# Side-chain swaps in a minibinder for a Phaeodactylibacter nucleotidyltransferase family protein

The target is a nucleotidyltransferase family protein from Phaeodactylibacter sp.

Target sequence: MLQEKRPWKEPDIGSKPLYLWIESKIKMEATIKLNKERILGFLENHKADLRRYKVRTIGLFGSYSRGEENNASDIDLLVEYETGQKTFDNFIGLIDYLEKSWGKSVELVTRESASKYILPYIEKEVEYVEVFH

Starting minibinder sequence: DDEALVREILNLVTDYVTGPEPDPELERRFLRVLDERASYEVIEWAEEVLERYVPRAFRGNPRRYRYMMRLLRARRRLQRALERQ

Predicted structure:
Amino acid sequence: MLQEKRPWKEPDIGSKPLYLWIESKIKMEATIKLNKERILGFLENHKADLRRYKVRTIGLFGSYSRGEENNASDIDLLVEYETGQKTFDNFIGLIDYLEKSWGKSVELVTRESASKYILPYIEKEVEYVEVFH
Amino acid sequence: DDEALVREILNLVTDYVTGPEPDPELERRFLRVLDERASYEVIEWAEEVLERYVPRAFRGNPRRYRYMMRLLRARRRLQRALERQ
Repeated sequence: MLQEKRPWKEPDIGSKPLYLWIESKIKMEATIKLNKERILGFLENHKADLRRYKVRTIGLFGSYSRGEENNASDIDLLVEYETGQKTFDNFIGLIDYLEKSWGKSVELVTRESASKYILPYIEKEVEYVEVFH
Repeated sequence: DDEALVREILNLVTDYVTGPEPDPELERRFLRVLDERASYEVIEWAEEVLERYVPRAFRGNPRRYRYMMRLLRARRRLQRALERQ
């Protein structure tokens, strides 16, 4: 008998989907204007959650790093995963977690996928948070 | 089981799309899994998961993502035709 289609489970950050109260709280916090300091502070304060997605380092670049963002700006992040841990679940889970936390679109770029033409420009402005010791 | 195979397909797509360049060995492994191990239902399930997350996950490399989706969809259609026999 064929199994019915099943929803794909997103990585869980220690709470059940039934606890929508936590998501409402995150949404409310995301209406506060984000800037470089708040994004970097969030990453510094949530390292345990980032480790669950196997993140080794994460860096902010782009308009938010330069202080040139507007309401339409995506948050650009340069990410490195633990060796062998760039899985669908970890990549998707991190994006979903951050977008829900900030209420804004997130673009994750892995270091190896960055174009050789743009990587030097990213490196001049990127501000890193070390997640994995 | 079917979920493990779907995860294998999803991980191959992720590695191909987010790697430094298109990797022919990853492409060959992907096609072998689809051709030799995946039922129509497994391929359909993998396709549905990938389509749900397209706006979030792979917008930094949409050309490679679309290529992998074209391969997946083509195999799903072939597999459906074969299983209708």

Every structure and every effect on binding described here is computed, not measured.

## T14L

The binder's Thr14, in helix 1, rests against the target's Phe88. Does T14L push predicted affinity up or down?

Up, and this variant becomes the baseline for further swaps. Leu14 meets target Lys86, Thr87 and Phe91, so a longer, greasier side chain probably fills this patch better. Elsewhere, binder Pro20 gains contact with target Ser113 and Ser115, while binder Ala57 eases away from target Ile92.

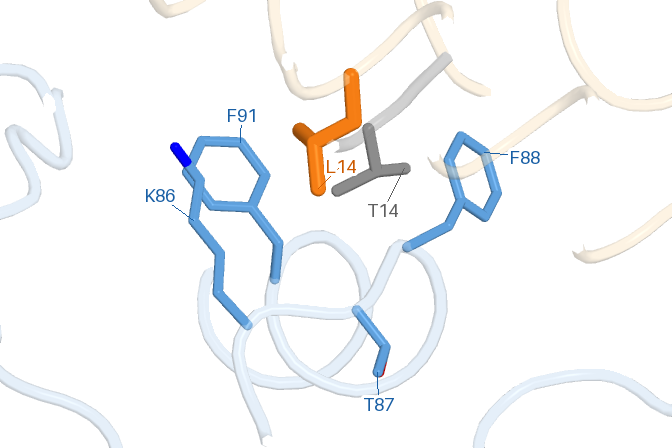
T14L beside target Lys86, Thr87, Phe88 and Phe91, with the old side chain gray, the new one orange and target residues blue. Throughout, dashed lines are the polar contacts of just the one model drawn; the description keeps to bonds found in a majority of the models.

## L14V+W45Q+Y53I

Binder Leu14 changes along with two helix 3 aromatics. Trp45 lies along target Arg6, Pro7 and Trp8, while Tyr53 touches target Phe88 and Ile92 and hydrogen-bonds to Glu10. What does L14V+W45Q+Y53I do to the modelled bound state?

It is strongly destabilised, and no reliable binding arrangement emerges. All three side chains shrink, which plausibly removes too much packing surface.

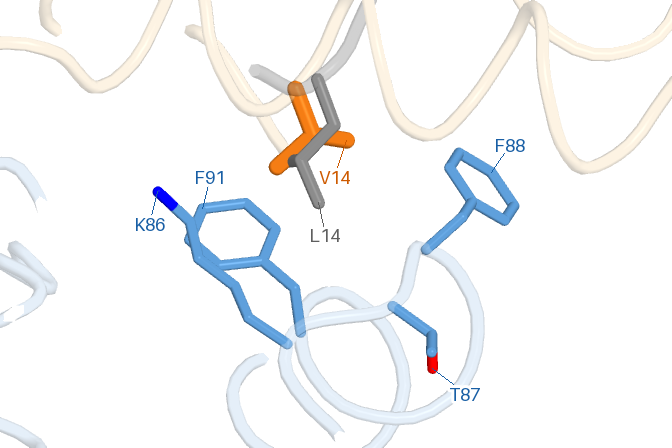
L14V near target Lys86, Thr87, Phe88 and Phe91.

## D15E+E48N+A57Y

Binder Asp15, in helix 1, grazes target Lys86. In helix 3, Glu48 brushes target Leu2 and Gln3, and Ala57 just reaches target Phe91, Ile92 and Ile95. Does D15E+E48N+A57Y improve predicted binding, or is it a liability?

It's a serious liability. Glu15 settles against target Lys86 and Tyr57 against target Ile92 and Ile95, while Asn48 has no lasting partner. But the binder shifts, and its Leu50 leaves target Phe88. The added bulk may buy local contacts at the expense of the overall fit.

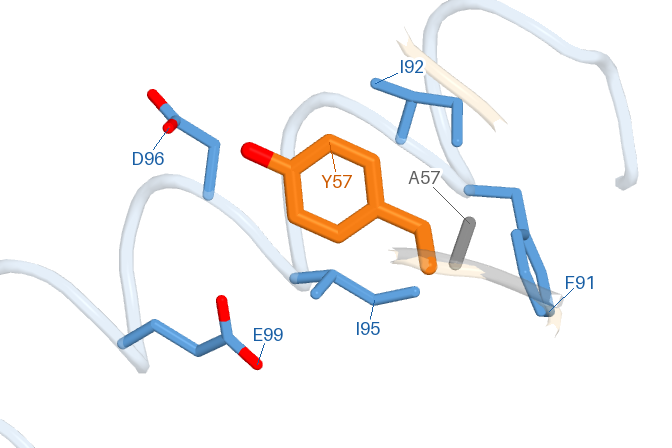
A57Y near target Phe91, Ile92, Ile95 and Asp96.

## N11W+L14S+L50M

A turn from Leu14, binder Asn11 touches target Thr87 and hydrogen-bonds to the backbone of Phe88, which binder Leu50 also contacts from helix 3. How does N11W+L14S+L50M compare with the baseline in predicted affinity?

It falls far short, with no dependable placement on the target. Tryptophan probably cannot reproduce the asparagine's hydrogen bond, and serine offers little nonpolar surface.

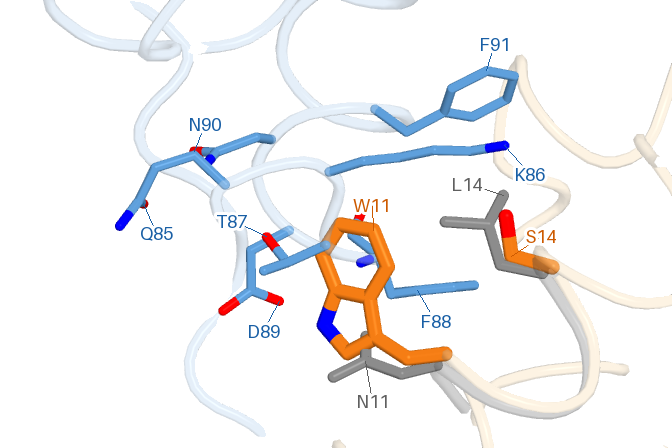
L14S and N11W overlaid on the baseline pose, near target Gln85 through Phe91.

## L14Y+V49F+A57W

Binder Leu14 and Ala57 both lie near target Phe91, and Val49, in helix 3, sits against target Trp8 and Phe88. Which way does L14Y+V49F+A57W move computed affinity?

Sharply down. The binder's position becomes uncertain, perhaps because three new aromatic side chains overcrowd the interface.

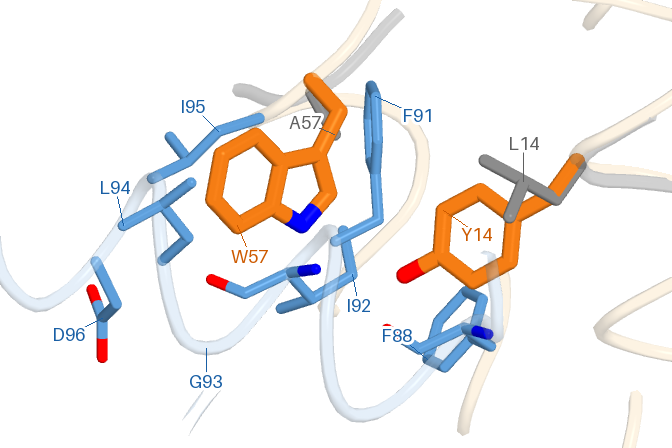
L14Y and A57W overlaid on the baseline pose, near target Phe88, Phe91, Ile92 and Ile95.

## N11D+L14F+W45R

Binder Asn11 and Trp45 hydrogen-bond to the target's backbone at Phe88 and Arg6, respectively, and Leu14 covers the patch around target Thr87. What is the impact of N11D+L14F+W45R on the predicted complex?

It is greatly destabilised, leaving no trustworthy contacts to inspect. Unlike asparagine, aspartate has no side-chain hydrogen-bond donor, which could matter, as could the new charges or the ring at position 14.

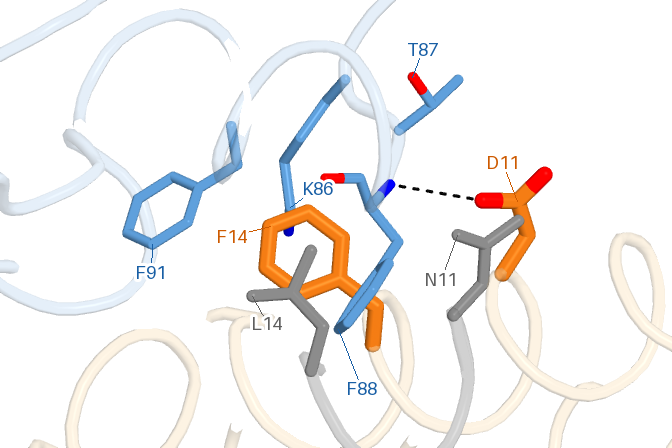
L14F and N11D near target Lys86, Thr87, Phe88 and Phe91.

## N11Y+Y53M+F58N

Binder Asn11 and Tyr53 both engage target Phe88, while Phe58, at the end of helix 3, skims target Phe91. Is N11Y+Y53M+F58N expected to help binding or hinder it?

It hinders it badly, and the binder finds no convincing seat. Giving up the asparagine's amide and both helix 3 rings may cost hydrogen bonds and packing together.

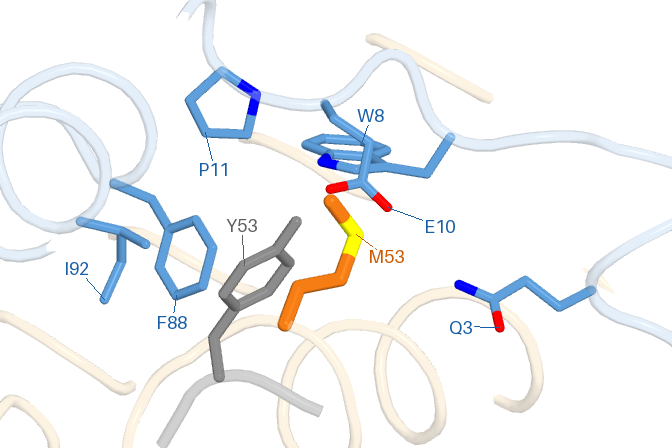
Y53M overlaid on the baseline pose, near target Trp8, Glu10, Phe88 and Ile92.

## E44I+Y53F

In binder helix 3, Glu44 touches target Leu2, and Tyr53 hydrogen-bonds to target Glu10. How does the predicted affinity of E44I+Y53F measure up to the baseline?

It falls short. Phe53 keeps target Phe88 and Ile92 and adds Trp8, but lacks the hydroxyl for the hydrogen bond. Ile44 makes no regular contact, and binder Trp45 loses target Trp8. Any of these losses could contribute.

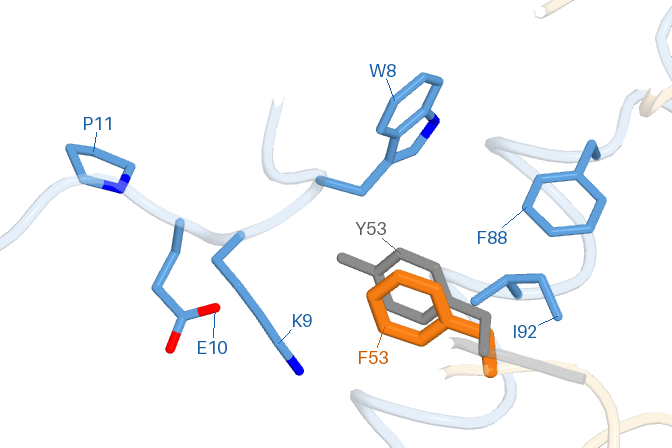
Y53F near target Trp8, Glu10, Phe88 and Ile92.

## N11F+E48K+Y53F

Binder Asn11 and Tyr53 hydrogen-bond to target Phe88 and Glu10, respectively, while Glu48 only brushes the target's N-terminus. Does N11F+E48K+Y53F raise or lower predicted affinity?

It lowers it steeply, with no clear binding mode. Every variant replacing Asn11 has ended this way, which suggests that its backbone bond matters, although none changes it alone.

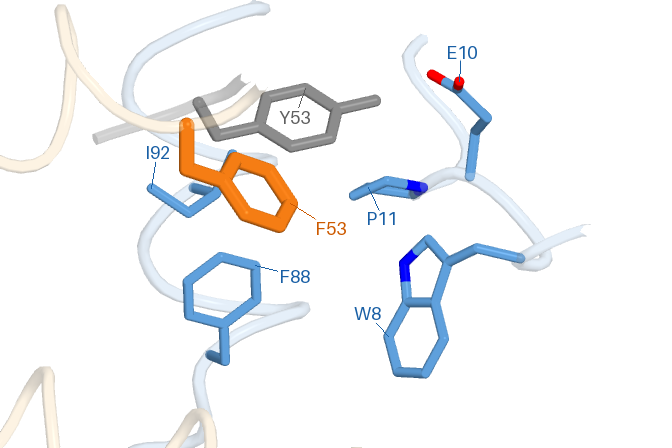
Y53F overlaid on the baseline pose, near target Trp8, Glu10, Phe88 and Ile92.

## P20G+Y67R+R76L

Binder Pro20, in the loop after helix 1, leans on target Ser113 and Ser115. Tyr67 and Arg76, in helix 4, have no persistent target contacts. How does P20G+Y67R+R76L affect the modelled bound state?

It is stabilised, and all three swaps join the baseline. Gly20 forms a backbone-to-backbone hydrogen bond with target Glu112, and the backbone of binder Thr18 gains one to target Lys86. Arg67 and Leu76 stay unengaged, so glycine's flexibility is the likeliest explanation, though it isn't isolated. Binder Tyr53 loses its bond to target Glu10, which therefore seems dispensable.

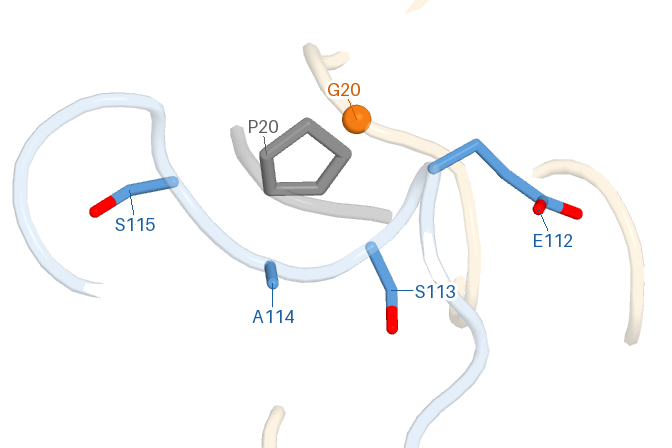
P20G near target Glu112, Ser113, Ala114 and Ser115.

## V54G+G60R

Binder Val54, in helix 3, has no consistent target partner, and Gly60, in the following loop, just reaches target Glu107. Is V54G+G60R an improvement or a liability for predicted binding?

An improvement, and both swaps are kept. Arg60 lies against target Val109, and binder Arg59 gains a salt bridge to target Glu107. The loop's closer engagement may outweigh binder Val6 and Trp45 letting go of target Trp8.

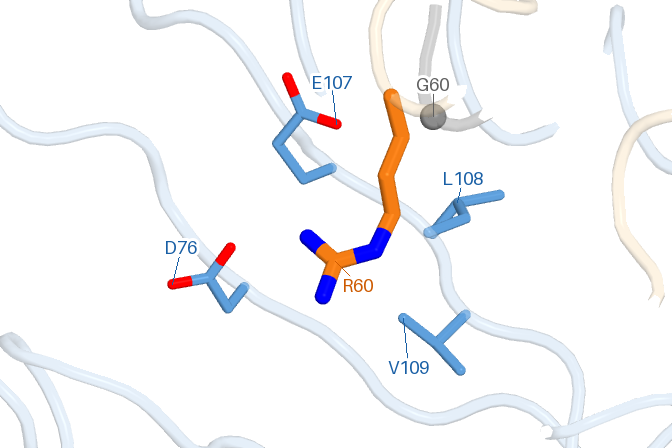
G60R near target Asp76, Glu107, Leu108 and Val109.

## L14V+R52N

Binder Leu14 still touches target Lys86, Thr87 and Phe91, and Arg52, in helix 3, forms a salt bridge with target Glu10. Where does L14V+R52N stand against the baseline in computed affinity?

Below it. Val14 reaches target Lys86 and Phe88 but loses Thr87 and Phe91, and binder Leu50 and Phe58 come off target Phe88. Neutral Asn52 gives up the salt bridge, so looser packing, lost charge pairing or both may be responsible.

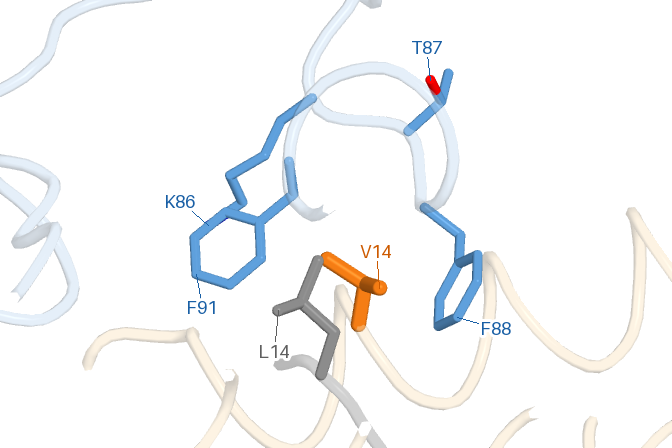
L14V with target Lys86, Thr87, Phe88 and Phe91.

## L10I

Binder Leu10, in helix 1, nestles against target Trp8 and Phe88. Does L10I send predicted affinity up or down?

Far down: this swap alone leaves the binder without a reliable placement. Isoleucine is the same size as leucine but branches closer to the backbone, so this site appears to need a particular shape as well as hydrophobicity.

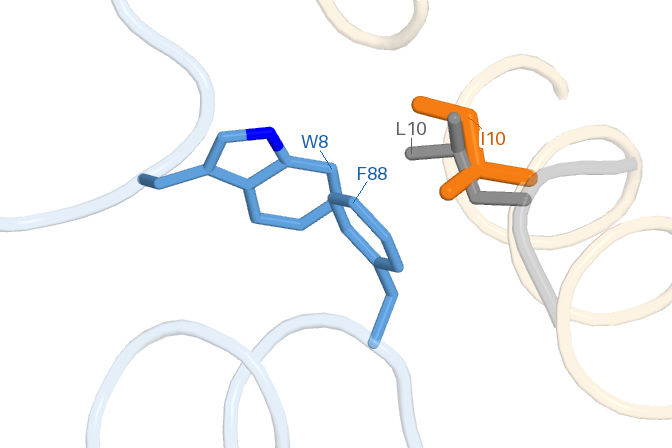
L10I near target Trp8 and Phe88.

## L14V+W45D+R59L

Binder Leu14 occupies its patch by target Thr87, and Trp45 touches target Arg6. The binder's loop residue Arg59 pairs with target Glu99 and Glu107 and hydrogen-bonds to the backbone of Val106. What does L14V+W45D+R59L mean for the modelled complex?

It is heavily destabilised. Val14 contacts target Lys86, Phe88 and Phe91, but Asp45 disengages and Leu59 only grazes target Glu107. Binder Arg56 also loses its bridge to target Asp96. Leaving this acidic surface with fewer positive partners is probably part of the cost.

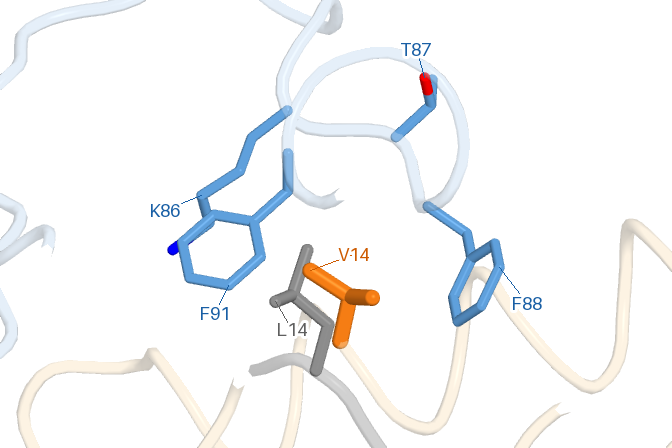
L14V alongside target Lys86, Thr87, Phe88 and Phe91.

## R64D

Binder Arg64, in helix 4, makes no sustained contact with the target. Does R64D help predicted binding or hurt it?

Neither; it's about neutral and isn't kept. Binder Arg60 picks up target Glu107, but Asp64 remains outside the interface, presumably why the charge reversal is tolerated.

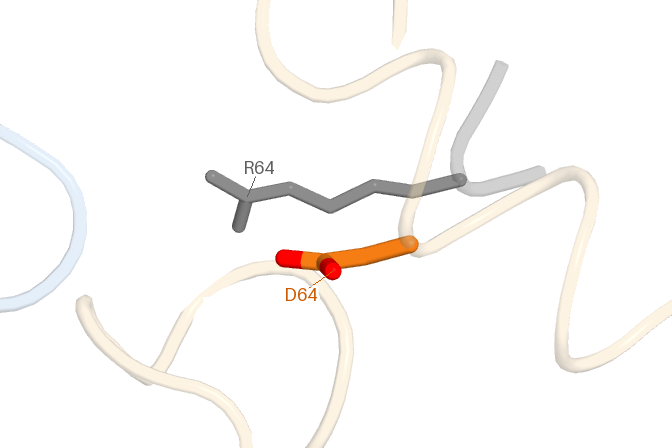
R64D, with no target residue close enough to draw.

## T18Q+E21L+R56N

Binder Thr18, in helix 1, hydrogen-bonds to target Lys86 and touches Phe91. Binder Glu21, in a loop, has no regular partner, and Arg56, in helix 3, bridges to target Asp96 and Glu99. How does T18Q+E21L+R56N compare with the baseline in expected affinity?

It matches closely, and the baseline stays. Gln18 adds a hydrogen bond to target Ser113, while Asn56 trades the salt bridges for a hydrogen bond to target Glu99. Gains and losses may cancel.

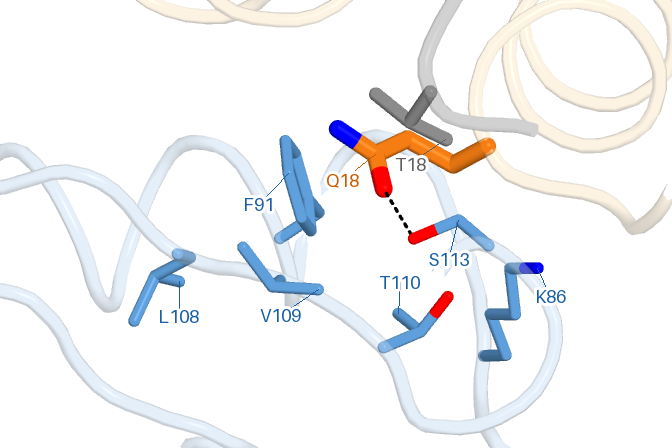
T18Q near target Lys86, Phe91, Thr110 and Ser113.

## L10M+E48K+A57N

Binder Leu10 contacts target Trp8 and Phe88, binder Ala57 now rests on target Phe91, and binder Glu48 has no steady partner. Does predicted affinity rise or fall with L10M+E48K+A57N?

It falls. Met10 keeps target Phe88 but loses Trp8, Asn57 moves to target Ile92 and Ile95, and Lys48 stays free. Binder Arg56 loses its bridge to target Asp96. These losses could explain the drop, as could placing a polar amide against nonpolar side chains.

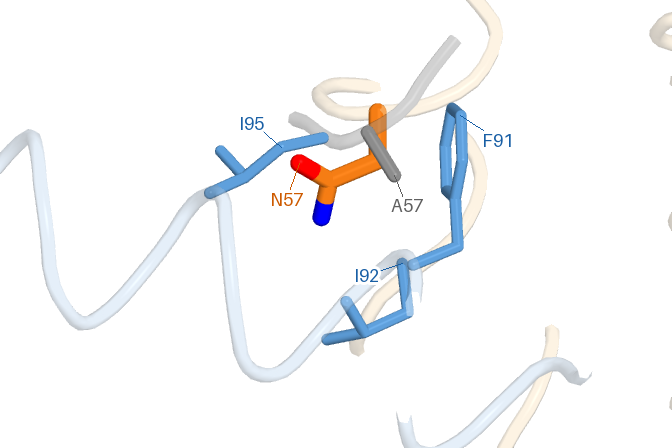
A57N near target Phe91, Ile92 and Ile95.

## P24E+Y40P

Neither binder Pro24, in helix 2, nor Tyr40, in helix 3, holds onto the target. What is the impact of P24E+Y40P on the computed bound state?

Its stability is essentially unaltered, and the swaps are left behind. Both new residues stay off the interface, which likely explains the tolerance, though the binder's Arg59 and Arg60 rearrange some contacts.

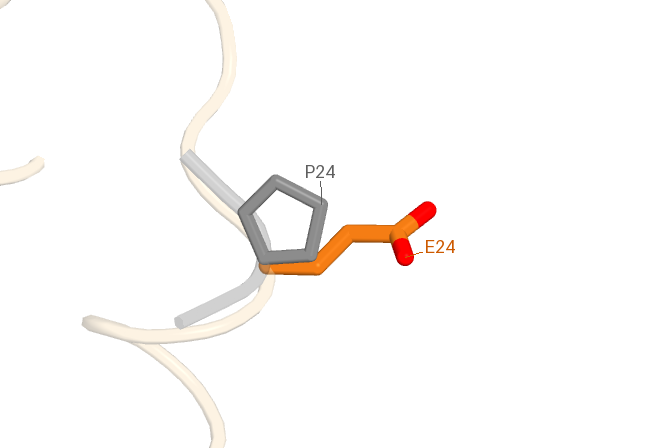
P24E, with no target residue near enough to show.

## R60Y+L78R+Q79K

Binder Arg60 lies against target Val109, while Leu78 and Gln79, in helix 4, lack stable target contacts. Does R60Y+L78R+Q79K improve predicted binding, or is it a liability?

It improves it, and the swaps are carried forward. Tyr60 covers target Val109 and Ala114, although binder Arg59 loses its bridge to target Glu107. Arg78 and Lys79 remain unengaged. A ring plausibly suits this nonpolar patch, but the helix 4 swaps may also contribute.

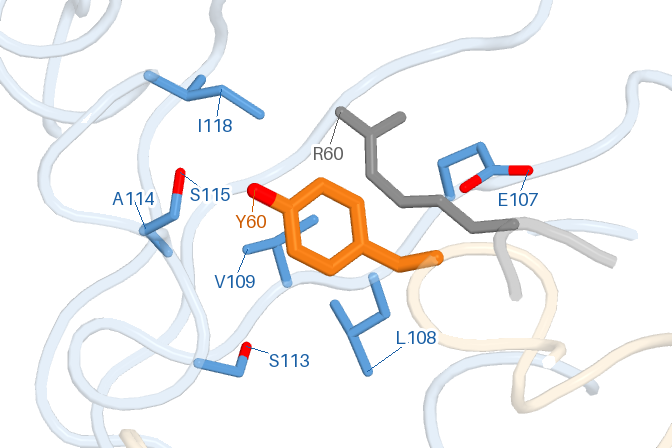
R60Y near target Glu107, Val109, Ala114 and Ile118.

## What this target wants from a binder

The best design combines T14L+P20G+V54G+G60Y+Y67R+R76L+L78R+Q79K and is predicted to bind far better than the start, with a confidently modelled interface.

Final sequence: DDEALVREILNLVLDYVTGGEPDPELERRFLRVLDERASYEVIEWAEEVLERYGPRAFRYNPRRYRRMMRLLRARLRRKRALERQ

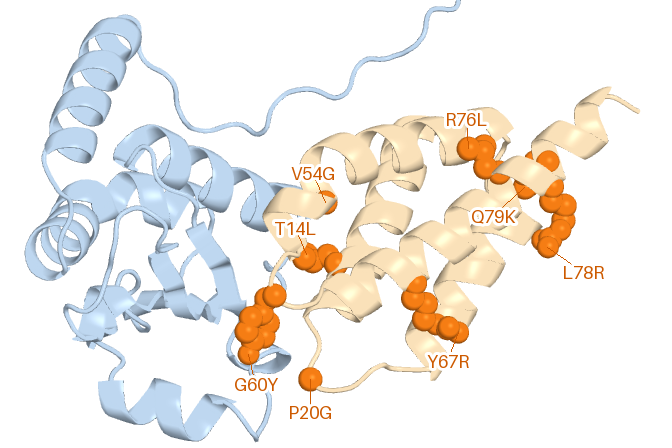
The final complex, with the target pale blue, the binder pale orange and side chains that differ from the start as orange spheres.

The predictions favor a closely fitted hydrophobic core over target Phe88, Phe91 and Ile92. The binder supplies it with Leu10 and Leu14 from helix 1, and Val49, Leu50, Tyr53, Ala57 and Phe58 from helix 3. The two leucines have the clearest support, since each is tested by a lone swap.

Around that core, they favor keeping binder Asn11 for its bond to the target's Phe88 backbone, and a polar residue at binder position 18. Binder Arg7, Arg56 and Arg59 provide positive partners for target Asp89, Asp96 and Glu99. In the binder's loops, a flexible Gly20 near target Glu112 and an aromatic Tyr60 over target Val109 and Ala114 look useful, though both arrive with other swaps.

The predictions argue against isoleucine at binder position 10. Less conclusively, because the swaps come in groups, they also disfavor replacing Asn11, Leu14, Trp45 or Tyr53, enlarging Ala57, or removing the charge of Arg59. Binder positions 24, 40 and 64, outside the interface, tolerate the swaps tried but offer no clear predicted gain.